# Reading a modelled nanobody interface on a bacterial rRNA methyltransferase

Target, ribosomal RNA large subunit methyltransferase H from bacteria: MKFTFLFVDKTHAKIWQATEAEYLERLSHFVKYEIKIIPPIKNKTPHECIRLESKKLIEHLNKSNNYIVILDKSGKTPSSEEMAAKLELWQSQSKNITFVIGGTFGLSKESVQKANFVWSLSNLTFTHEMVRTIMFEQLYRAFTIIKDLPYHY

Binder, the starting nanobody, numbered sequentially along the chain: QVQLQESGGGLVQAGGSLRLSCAASGSVLYPLRSGWYRQAPGKQRELLASISYTGSATYADSVKDRFTISRDNAKNTVYLQINSLKPEDTAVYYCNSLLTIENAPGGDYWGQGTQVTVSS

Backbone model:
């Protein structure tokens, strides 16, 4: 099992860079991963940014047979235990997984429809940089549940 | 083309000091945990110091009072200040970094090494 993290834009805020680095280091003990960055569309309306960024995302998704998990508020909101059970099932099926997080303006409906699973972290709205750190922490937490390590209580 | 390059080695008299540098080049997103190692001829490579992205450092007992690891994440560079050098510190010094790379697989990278020679 290998993870691909497909993001629109890099993380710019130093606080979120530091928290990403913390959980990426922890994740590296459980899974091989790579990060793919789609450059953001600049100097256009939010609607045009979403459309053009989503077109680039779909092009990347079409290039692989990976299982597609898209982070979007419209998705299911599993508990930490339910997320661990999903991850364990995907591991048993030898899936390679692409996790997608959109840019500042979010994702088109067309992009979200490419998902095999749409993952909502909560009913709240978060910045895209904060979503990255939370996702990495939740993936790490899921591995600690699967392996019965002293992290999740 | 991601590379780690060590520099700052050389010949120094016993009691002297050197500052070693390890610079990561290429499309590096994060130089995560990084470390300094050394290998003397006929010996196994030993870990001297390691440092997290946020600056938390650990040291081998043999060098704890003489060596200081630090980092500058804006330059993707890790440093080792090596003080009070002894002839037994003579070795090739290597840096290792766990790198997260833009649009490429990450992992552990090693530099080519820099020679430190301490004369009596």
């Amino acid at each position: 099992m290998k993870f691909t993290f497909l993001f629109v834009d890099k993380t710019h805020a130093k606080i979120w860079q530091a928290t990403e680095a913390e959980y990426l280091e922890r994740l590296s003990h459980f899974v091989k991963y790579e990060i793919k960055i789609i450059p953001p569309i600049k100097n256009k309306t939010p609607h045009e940014c979403i459309r053009l960024e989503s077109k680039k995302l779909i092009e990347h998704l079409n290039k692989s047979n990976n299982y597609i998990v898209i982070l979007d508020k419209s998705g299911k909101t599993p508990s930490s235990e339910e997320m661990a059970a999903k991850l364990e099932l995907w591991q048993s099926q030898s899936k390679n997984i692409t996790f997608v997080i959109g840019g500042t303006f979010g994702l088109s409906k067309e992009s979200v429809q490419k998902a095999n699973f749409v993952w909502s972290l909560s009913n709240l709205t978060f910045t895209h940089e904060m979503v990255r750190t939370i996702m990495f922490e939740q993936l790490y937490r899921a591995f600690t549940i699967i392996k019965d390590l002293p992290y999740h209580y | 083309q991601v590379q780690l390059q060590e520099s700052g080695g050389g010949l120094v008299q016993a009691g002297g000091s050197l500052r070693l540098s390890c610079a990561a080049s290429g499309s590096v997103l994060y130089p995560l945990r990084s470390g300094w190692y050394r290998q003397a001829p006929g010996k196994q490579r030993e870990l001297l110091a390691s440092i997290s992205y946020t600056g938390s450092a650990t040291y081998a007992d043999s060098v704890k009072d003489r060596f200081t690891i630090s980092r500058d994440n804006a330059k993707n560079t890790v440093y080792l200040q090596i003080n009070s050098l002894k002839p037994e510190d003579t070795a090739v010094y290597y840096c290792n970094s766990l790198l997260t790379i833009e649009n490429a697989p990450g992992g552990d990278y090693w530099g080519q090494g820099t020679q430190v020679t301490v004369s009596s």

## The site

The nanobody faces a target helix running from Gln17 to Ser28, a strand from Tyr33 to Ile37, and a loop at Lys10 and Thr11. Every structure and outcome here is computed by a structure prediction model; none has been tested in the laboratory.

At the start, CDR1 covers the helix. Binder Leu29 reaches target Lys10 and Ile35. Tyr30 lies along Gln17, Glu20 and Leu24, with a hydrogen bond to Glu20. Leu32 touches Ala21, Leu24 and Glu25, and Arg33 holds Glu25 through a salt bridge and a backbone hydrogen bond. From CDR2, Tyr53 covers Ala18 and Ala21.

CDR3 follows the strand. Thr100 bonds to target Tyr33 and touches Ile35. Glu102 pairs with Lys10 and touches Ile37. Asn103 shares a backbone hydrogen bond with Ile35, and its side chain bonds to the backbone of Ile37.

## Leu29→Trp and Ala104→Tyr

Q: What happens when CDR1 takes Leu29→Trp and CDR3 takes Ala104→Tyr?

A: The pair is predicted to weaken binding severely, so the start remains the running best. The model no longer places the binder with confidence, so new contacts cannot be read. Leu29 had touched target Lys10 and Ile35, while Ala104 only grazed Glu34 and Ile35. Two much larger side chains may simply not fit.

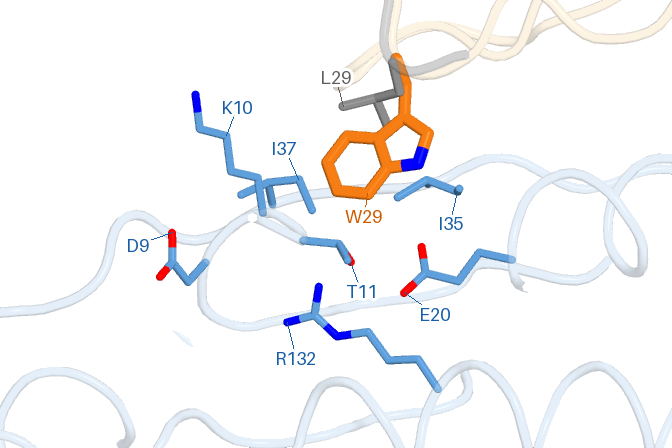
Leu29→Trp near target Lys10, Thr11 and Ile35, with the old side chain gray, the new one orange and the target's residues blue. Dashes in these pictures mark polar contacts in a single prediction; some don't hold up in repeat predictions, and the text doesn't count them.

## Tyr30→Asp, Ile101→Phe, Pro105→Phe and Gly106→Ser

Q: Can CDR1 carry Tyr30→Asp while CDR3 takes Ile101→Phe, Pro105→Phe and Gly106→Ser?

A: The modelled interface deteriorates greatly, and none of the four is kept. The binding position becomes uncertain. Tyr30 had bonded to target Glu20; an aspartate there would bring negative charge towards negative charge, a likely problem. The three CDR3 residues had made only glancing contacts, and their share of the loss is unknown.

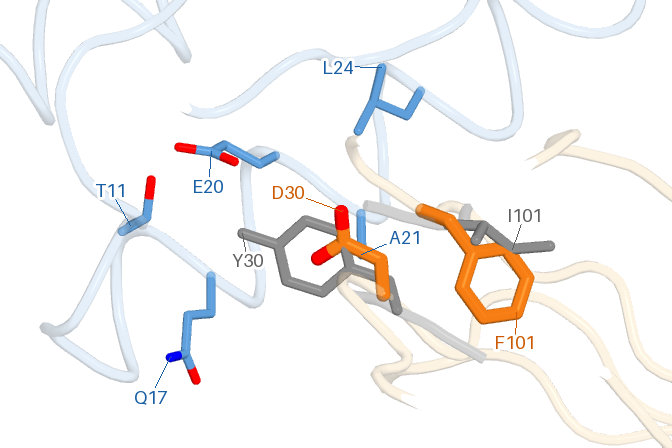
Tyr30→Asp and Ile101→Phe laid onto the earlier design's pose, near target Gln17, Glu20 and Leu24.

## Arg33→Phe, Tyr53→Met and Asn103→Leu

Q: What if all three loops change at once, with Arg33→Phe, Tyr53→Met and Asn103→Leu?

A: Predicted affinity is far lower, and the running best stands. Again the model cannot settle on a placement. Phenylalanine has no charge with which to replace Arg33's salt bridge to target Glu25, and leucine cannot repeat the side-chain hydrogen bond from Asn103. Either loss could matter, as could that of Tyr53.

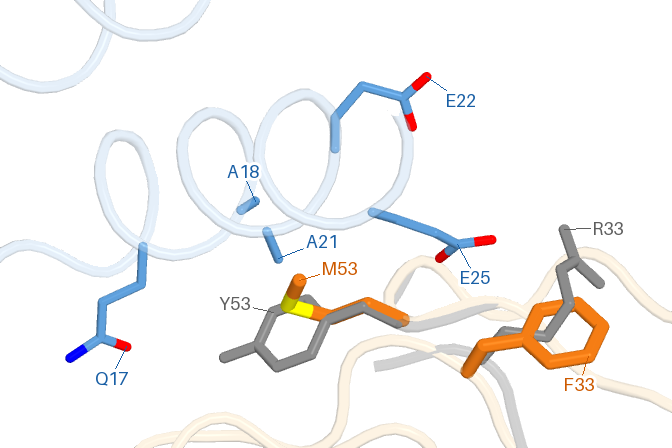
Tyr53→Met and Arg33→Phe laid onto the earlier design's pose, near target Ala18, Ala21 and Glu25.

## Arg33→Tyr, Tyr53→Trp and Leu98→Phe

Q: Do larger aromatics serve better, as Arg33→Tyr, Tyr53→Trp and Leu98→Phe?

A: No, this round is predicted to destabilize the complex, though the binder is still placed. Tyr33 touches target Glu25 but loses both the salt bridge and the backbone bond. Trp53 keeps Ala18 and drops Ala21. Phe98 rests against Ser28, and Gly106 gains a backbone bond with target Tyr33. The missing charge at position 33 is a plausible cost. The running best is unchanged.

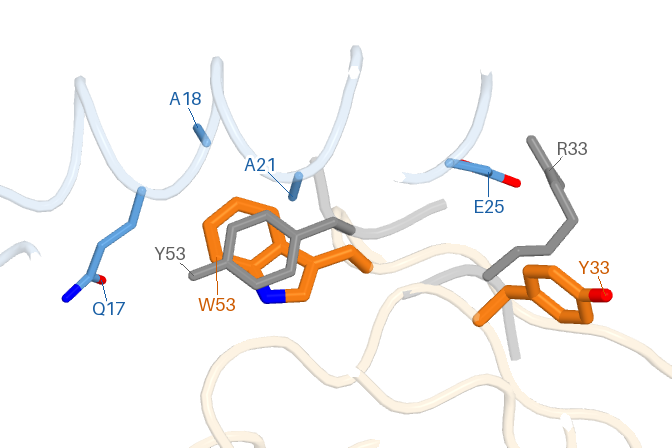
Tyr53→Trp and Arg33→Tyr near target Gln17, Ala18, Ala21 and Glu25.

## Leu32→Val, Arg33→Lys, Ile101→Met and Asn103→Phe

Q: Suppose position 33 keeps its positive charge: how do Leu32→Val, Arg33→Lys, Ile101→Met and Asn103→Phe fare together?

A: They are predicted to weaken binding, and all four are dropped. Val32 retains all of Leu32's contacts, but Lys33 touches target Glu25 without forming a salt bridge. Phe103 loses both of Asn103's hydrogen bonds, and Met101 merely brushes Ile37. The whole binder shifts: Leu29 leaves Ile35, and Tyr30 leaves Glu20 and Leu24. Losing asparagine's polar side chain may contribute.

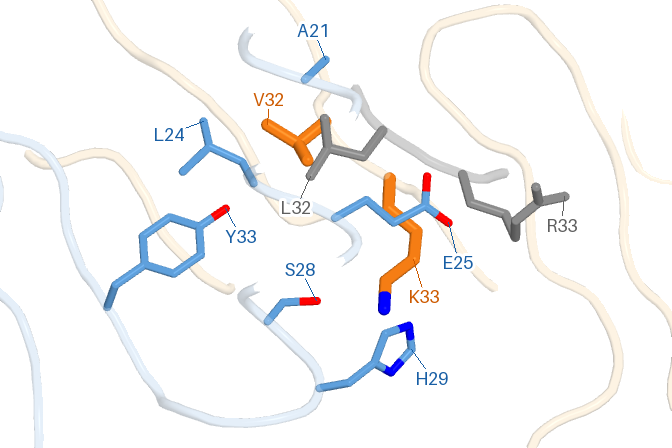
Leu32→Val and Arg33→Lys near target Ala21, Leu24, Glu25 and Ser28.

## Leu29→Ile, Tyr30→Met and Pro105→Leu

Q: Are greasy replacements enough, with Leu29→Ile and Tyr30→Met in CDR1 and Pro105→Leu in CDR3?

A: The modelled interface deteriorates sharply, leaving the running best in place. No trustworthy placement emerges. Methionine cannot make the side-chain hydrogen bond that a tyrosine can, which may cost the link to target Glu20. Leu29→Ile is a mild change on paper, but nothing here separates its effect.

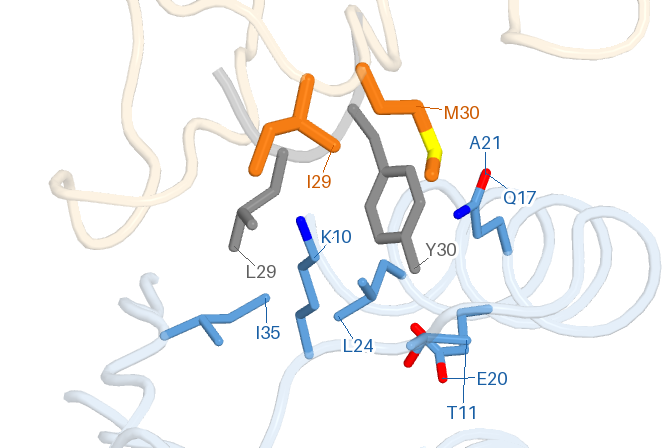
Tyr30→Met and Leu29→Ile near target Lys10, Gln17, Glu20, Leu24 and Ile35.

## Thr54→Val and Glu102→Ile

Q: Glu102 has a salt bridge to lose; what do Thr54→Val in CDR2 and Glu102→Ile in CDR3 do?

A: Predicted affinity is higher, and both swaps enter the running best. Ile102 gives up the salt bridge with target Lys10 but stays against Ile37. Val54 grazes Ala18 just as Thr54 did, and Leu29 loses its touch on Lys10. A greasy side chain may suit Ile37 better than a charged one, though the two swaps are not separated.

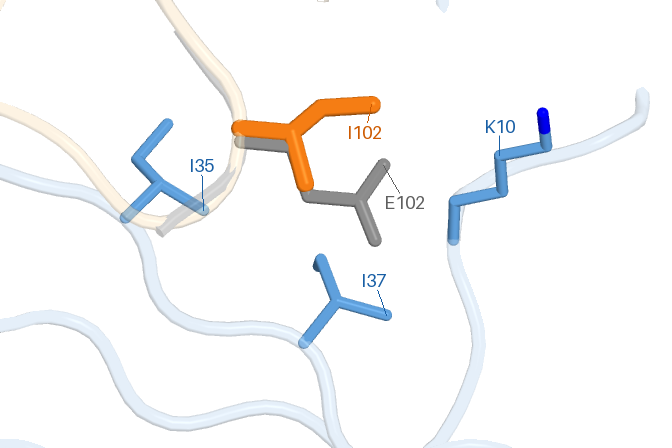
Glu102→Ile near target Lys10, Ile35 and Ile37.

## Pro31→Val, Ser56→Arg and Thr100→Val

Q: Now add Pro31→Val in CDR1, Ser56→Arg in CDR2 and Thr100→Val in CDR3. Stronger or weaker?

A: The trio is predicted to strengthen binding and is carried forward. Ser56 had touched nothing; Arg56 forms a salt bridge with target Glu22, a natural pairing of opposite charges and a likely contributor. Val100 stays on Ile35 but leaves target Tyr33. Position 31 is free of the target before and after. Leu29 regains Lys10, while Arg33 loses its salt bridge with Glu25.

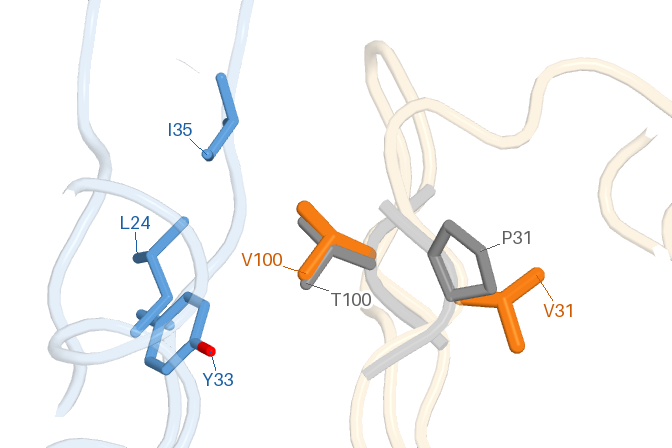
Thr100→Val and Pro31→Val near target Leu24, Tyr33 and Ile35.

## Leu29→Phe and Leu98→Gly

Q: What follows from Leu29→Phe in CDR1 with Leu98→Gly in CDR3?

A: This round is predicted to destabilize the complex badly, and neither swap is kept. Phe29 still reaches target Lys10 and Ile35. Gly98, with no side chain to offer, loses Glu25. Leu32 also leaves Leu24, and Ile102 leaves Ile37. The contacts point more towards position 98, but do not prove it.

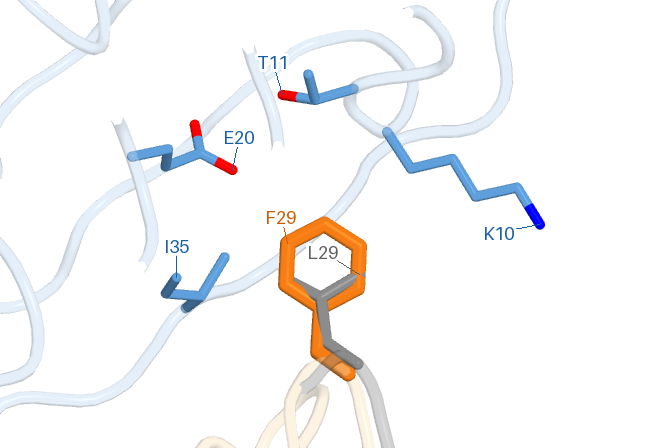
Leu29→Phe near target Lys10, Thr11, Glu20 and Ile35.

## Ala104→Ser and Gly106→Val

Q: Do two small CDR3 changes, Ala104→Ser and Gly106→Val, shift the balance?

A: Predicted affinity is essentially unchanged, so the running best stays without them. Val106 gains a backbone hydrogen bond with target Tyr33 and rests against it. Ser104 only brushes Tyr33 and Glu34. Meanwhile Asn103 loses its side-chain bond to the backbone of Ile37. Gain and loss may roughly cancel.

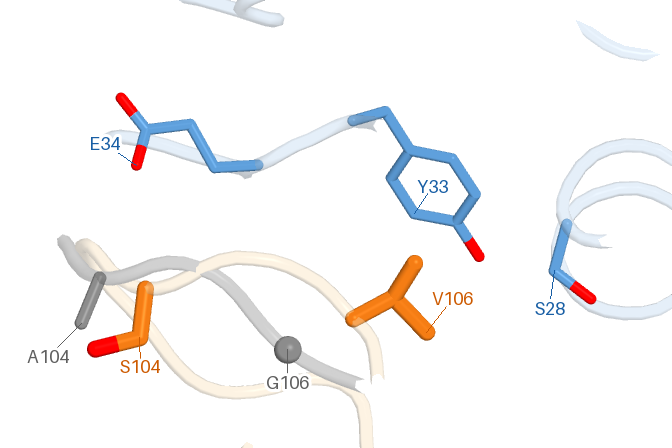
Gly106→Val and Ala104→Ser near target Ser28, Tyr33 and Glu34.

## Leu29→Gln, Tyr53→Gln, Arg56→Lys and Leu98→Ser

Q: Can the interface turn more polar, through Leu29→Gln, Tyr53→Gln, Arg56→Lys and Leu98→Ser?

A: It is predicted to weaken binding by a wide margin, and the running best holds. Gln29 just skims target Lys10 and Thr11, losing Ile35. Gln53 keeps Ala21 but not Ala18. Lys56 and Ser98 touch nothing, and Leu32 leaves Leu24; Tyr30's new contact with Ala21 does not compensate. Polar side chains probably suit the greasy patches poorly.

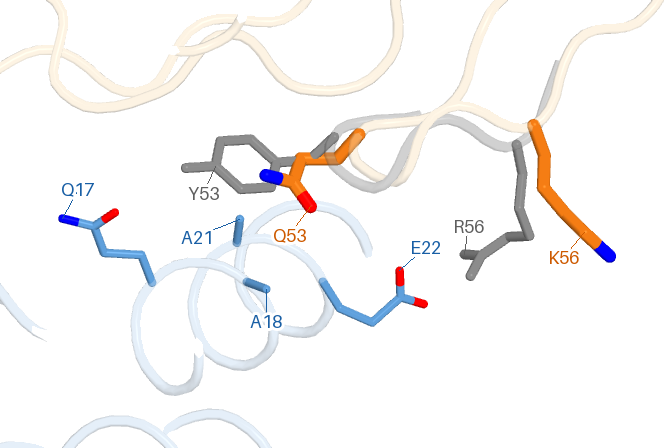
Tyr53→Gln and Arg56→Lys near target Gln17, Ala18, Ala21 and Glu22.

## Val28→Ile, Ala104→Ser, Gly106→Val and Asp108→His

Q: The Ala104→Ser and Gly106→Val pair returns, now with Val28→Ile and Asp108→His. Does the company matter?

A: The modelled interface improves, and all four swaps join the running best. Ser104 and Val106 make the same contacts as before, and Asn103 again loses its bond to Ile37. Arg33 regains its salt bridge with target Glu25 while losing its backbone bond there. Since the pair alone brought no change, the added swaps seem to matter, yet neither touches the target. The contacts do not explain how they help, or which does.

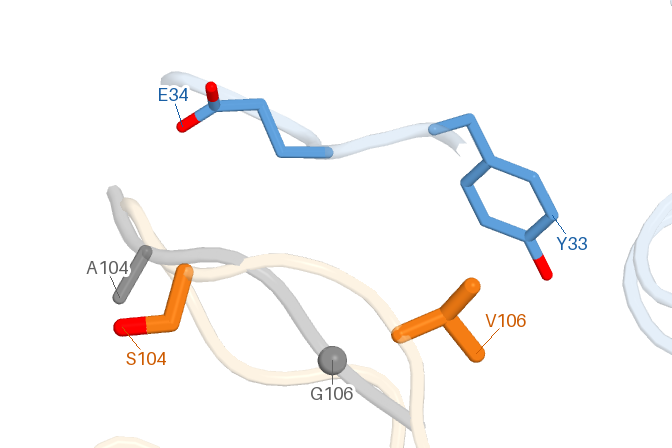
Ala104→Ser and Gly106→Val near target Tyr33 and Glu34.

## Arg33→Phe, Arg56→Lys and Val106→Pro

Q: What do Arg33→Phe, Arg56→Lys and Val106→Pro do to the new running best?

A: Predicted affinity is much lower, and all three are rejected. Phe33 barely meets target Glu25, Lys56 misses Glu22, and both salt bridges vanish. Pro106 still touches target Tyr33 but loses the backbone bond. Leu32 and Leu98 also lose contacts, with Leu24 and Glu25 respectively. Giving up two charge pairs at once is a reasonable suspect.

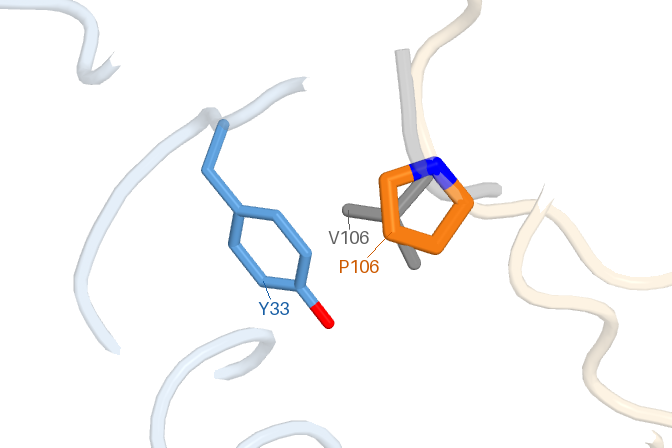
Val106→Pro near target Tyr33.

## Tyr53→Leu and Arg56→Tyr

Q: Within CDR2 alone, how do Tyr53→Leu and Arg56→Tyr perform?

A: Together they are predicted to destabilize the complex strongly, so the running best keeps Tyr53 and Arg56. Leu53 holds target Ala21 but releases Ala18. Tyr56, lacking a positive charge, makes no contact where Arg56 had paired with Glu22. Arg33 gains a backbone bond to Glu25, evidently not enough to compensate.

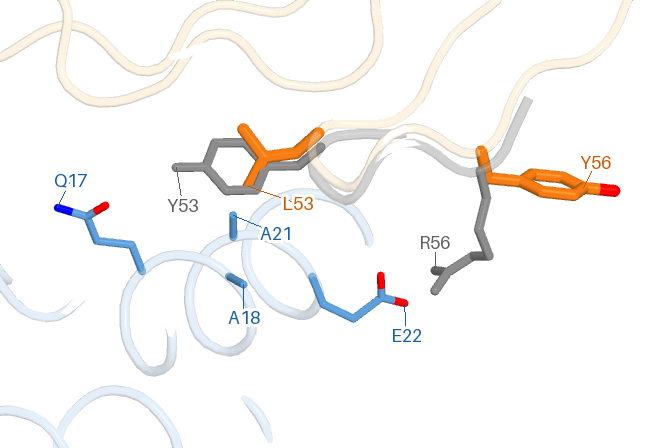
Tyr53→Leu and Arg56→Tyr near target Gln17, Ala18, Ala21 and Glu22.

## Leu32→Phe, Tyr53→Ile, Ile102→Phe and Ser104→Pro

Q: Can four greasy or rigid replacements work together: Leu32→Phe, Tyr53→Ile, Ile102→Phe and Ser104→Pro?

A: The modelled interface deteriorates heavily, and nothing is carried forward. The binder's position is lost to doubt, so the new contacts are unreadable. Leu32, Tyr53 and Ile102 had all been touching the target. Changed bulk at several of these places may upset the fit, but no single swap can be blamed.

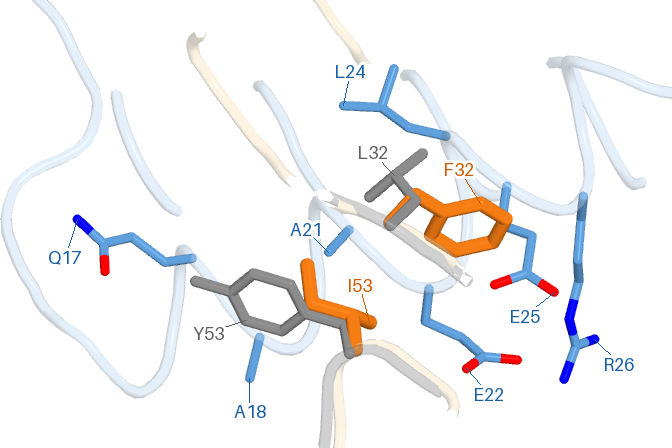
Leu32→Phe and Tyr53→Ile laid onto the earlier design's pose, near target Ala18, Ala21, Leu24 and Glu25.

## Val100→Thr and Val106→Asn

Q: Would more hydrogen bonds along the strand help, using Val100→Thr and Val106→Asn?

A: Predicted affinity barely moves, and the running best keeps both valines. Thr100 bonds to target Tyr33 and still touches Ile35. Asn106 keeps the backbone pairing with Tyr33, adds a backbone bond to Lys32, and bonds through its side chain to Tyr33's backbone. Asn103 also gains a bond to Lys36. The cost of drawing polar groups out of water may offset such gains.

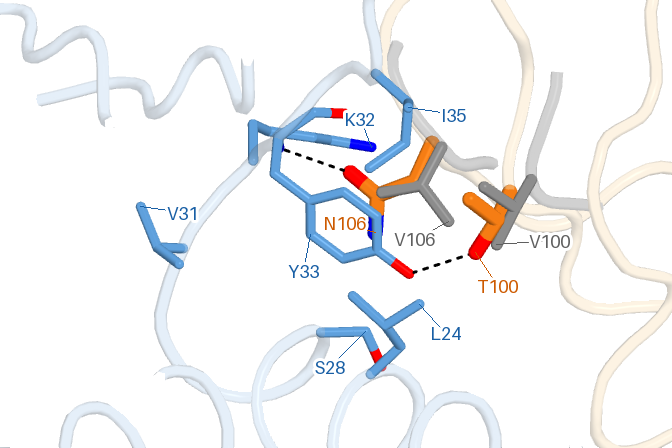
Val106→Asn and Val100→Thr near target Ser28, Lys32, Tyr33 and Ile35.

## Tyr30→Arg, Arg33→His, Val54→Ile and Leu98→Tyr

Q: Does a new positive charge help, with Tyr30→Arg alongside Arg33→His, Val54→Ile and Leu98→Tyr?

A: This combination is predicted to weaken binding greatly, and it is set aside. Arg30 forms a salt bridge with target Glu20 but leaves Leu24. His33 keeps only a backbone bond to Glu25, without the salt bridge. Tyr98 moves from Glu25 to Ser28, and Ile54 grazes Ala18 as Val54 did. One charge pair is gained and another lost, perhaps with too little greasy contact left around Leu24.

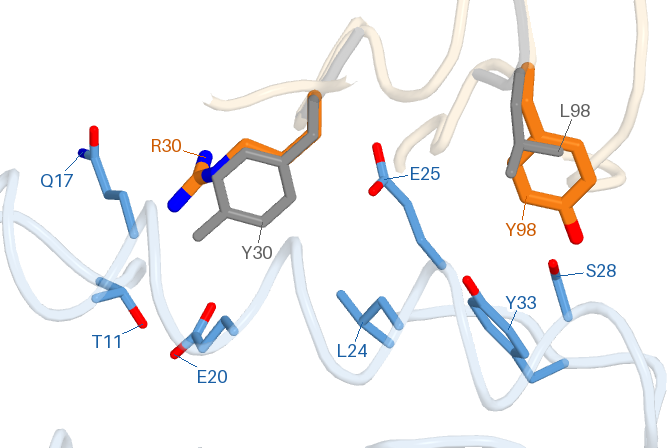
Tyr30→Arg and Leu98→Tyr near target Gln17, Glu20, Leu24, Glu25 and Ser28.

## Ser34→Thr, Leu99→Ile, Ile101→Val and Val106→Asn

Q: What of four gentle changes, Ser34→Thr, Leu99→Ile, Ile101→Val and Val106→Asn?

A: They leave the prediction level with the running best, which is not replaced. Positions 34 and 99 touch nothing before or after, and Val101 skims target Ile35 as Ile101 did. Asn106 makes the same extra bonds to Lys32 and Tyr33 as in its earlier round, again without a predicted gain. Similar sizes and shapes may explain the quiet result elsewhere.

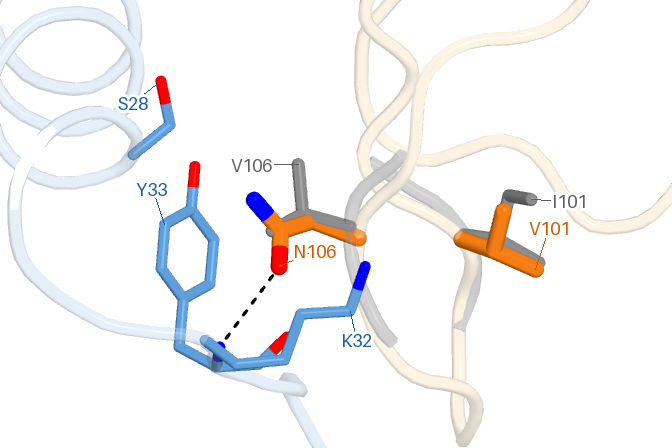
Val106→Asn and Ile101→Val near target Ser28, Lys32 and Tyr33.

## The final design

The overall best is the design completed by Val28→Ile, Ala104→Ser, Gly106→Val and Asp108→His, on top of Thr54→Val, Glu102→Ile, Pro31→Val, Ser56→Arg and Thr100→Val. Its predicted affinity is far higher than the start's, and the model places it with confidence.

Final nanobody: QVQLQESGGGLVQAGGSLRLSCAASGSILYVLRSGWYRQAPGKQRELLASISYVGRATYADSVKDRFTISRDNAKNTVYLQINSLKPEDTAVYYCNSLLVIINSPVGHYWGQGTQVTVSS

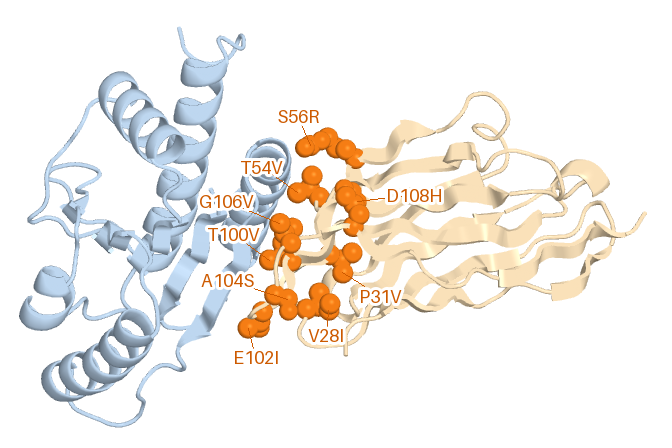
The whole final complex, with the target pale blue, the binder pale orange, and side chains that differ from the start as orange spheres.

## What this target wants from a binder

On the helix, the predictions favor keeping Tyr30, Leu32 and Tyr53, which cover target residues from Gln17 to Glu25; every round that replaced one of them fell back. They also favor arginine at 33 and 56, facing Glu25 and Glu22. Lysine formed neither salt bridge, although it always came with other swaps.

On the strand, greasy side chains suit Ile35 and Ile37: Leu29, Val100 and Ile102 sit there in the final design. Threonine at 100 looks about as good as valine. Leu98 is best left alone, since smaller and aromatic replacements all featured in losing rounds. Asn103 is worth keeping for its backbone pairing with Ile35, and position 106 accepts valine or asparagine, both of which pair with target Tyr33.

What to avoid is negative charge near Glu20, loss of the arginines, and bulky swaps made several at a time. Most swaps were tested in company, so these lessons describe patterns rather than proven single causes. The benefit linked to Val28→Ile and Asp108→His, away from the contacts, remains unexplained.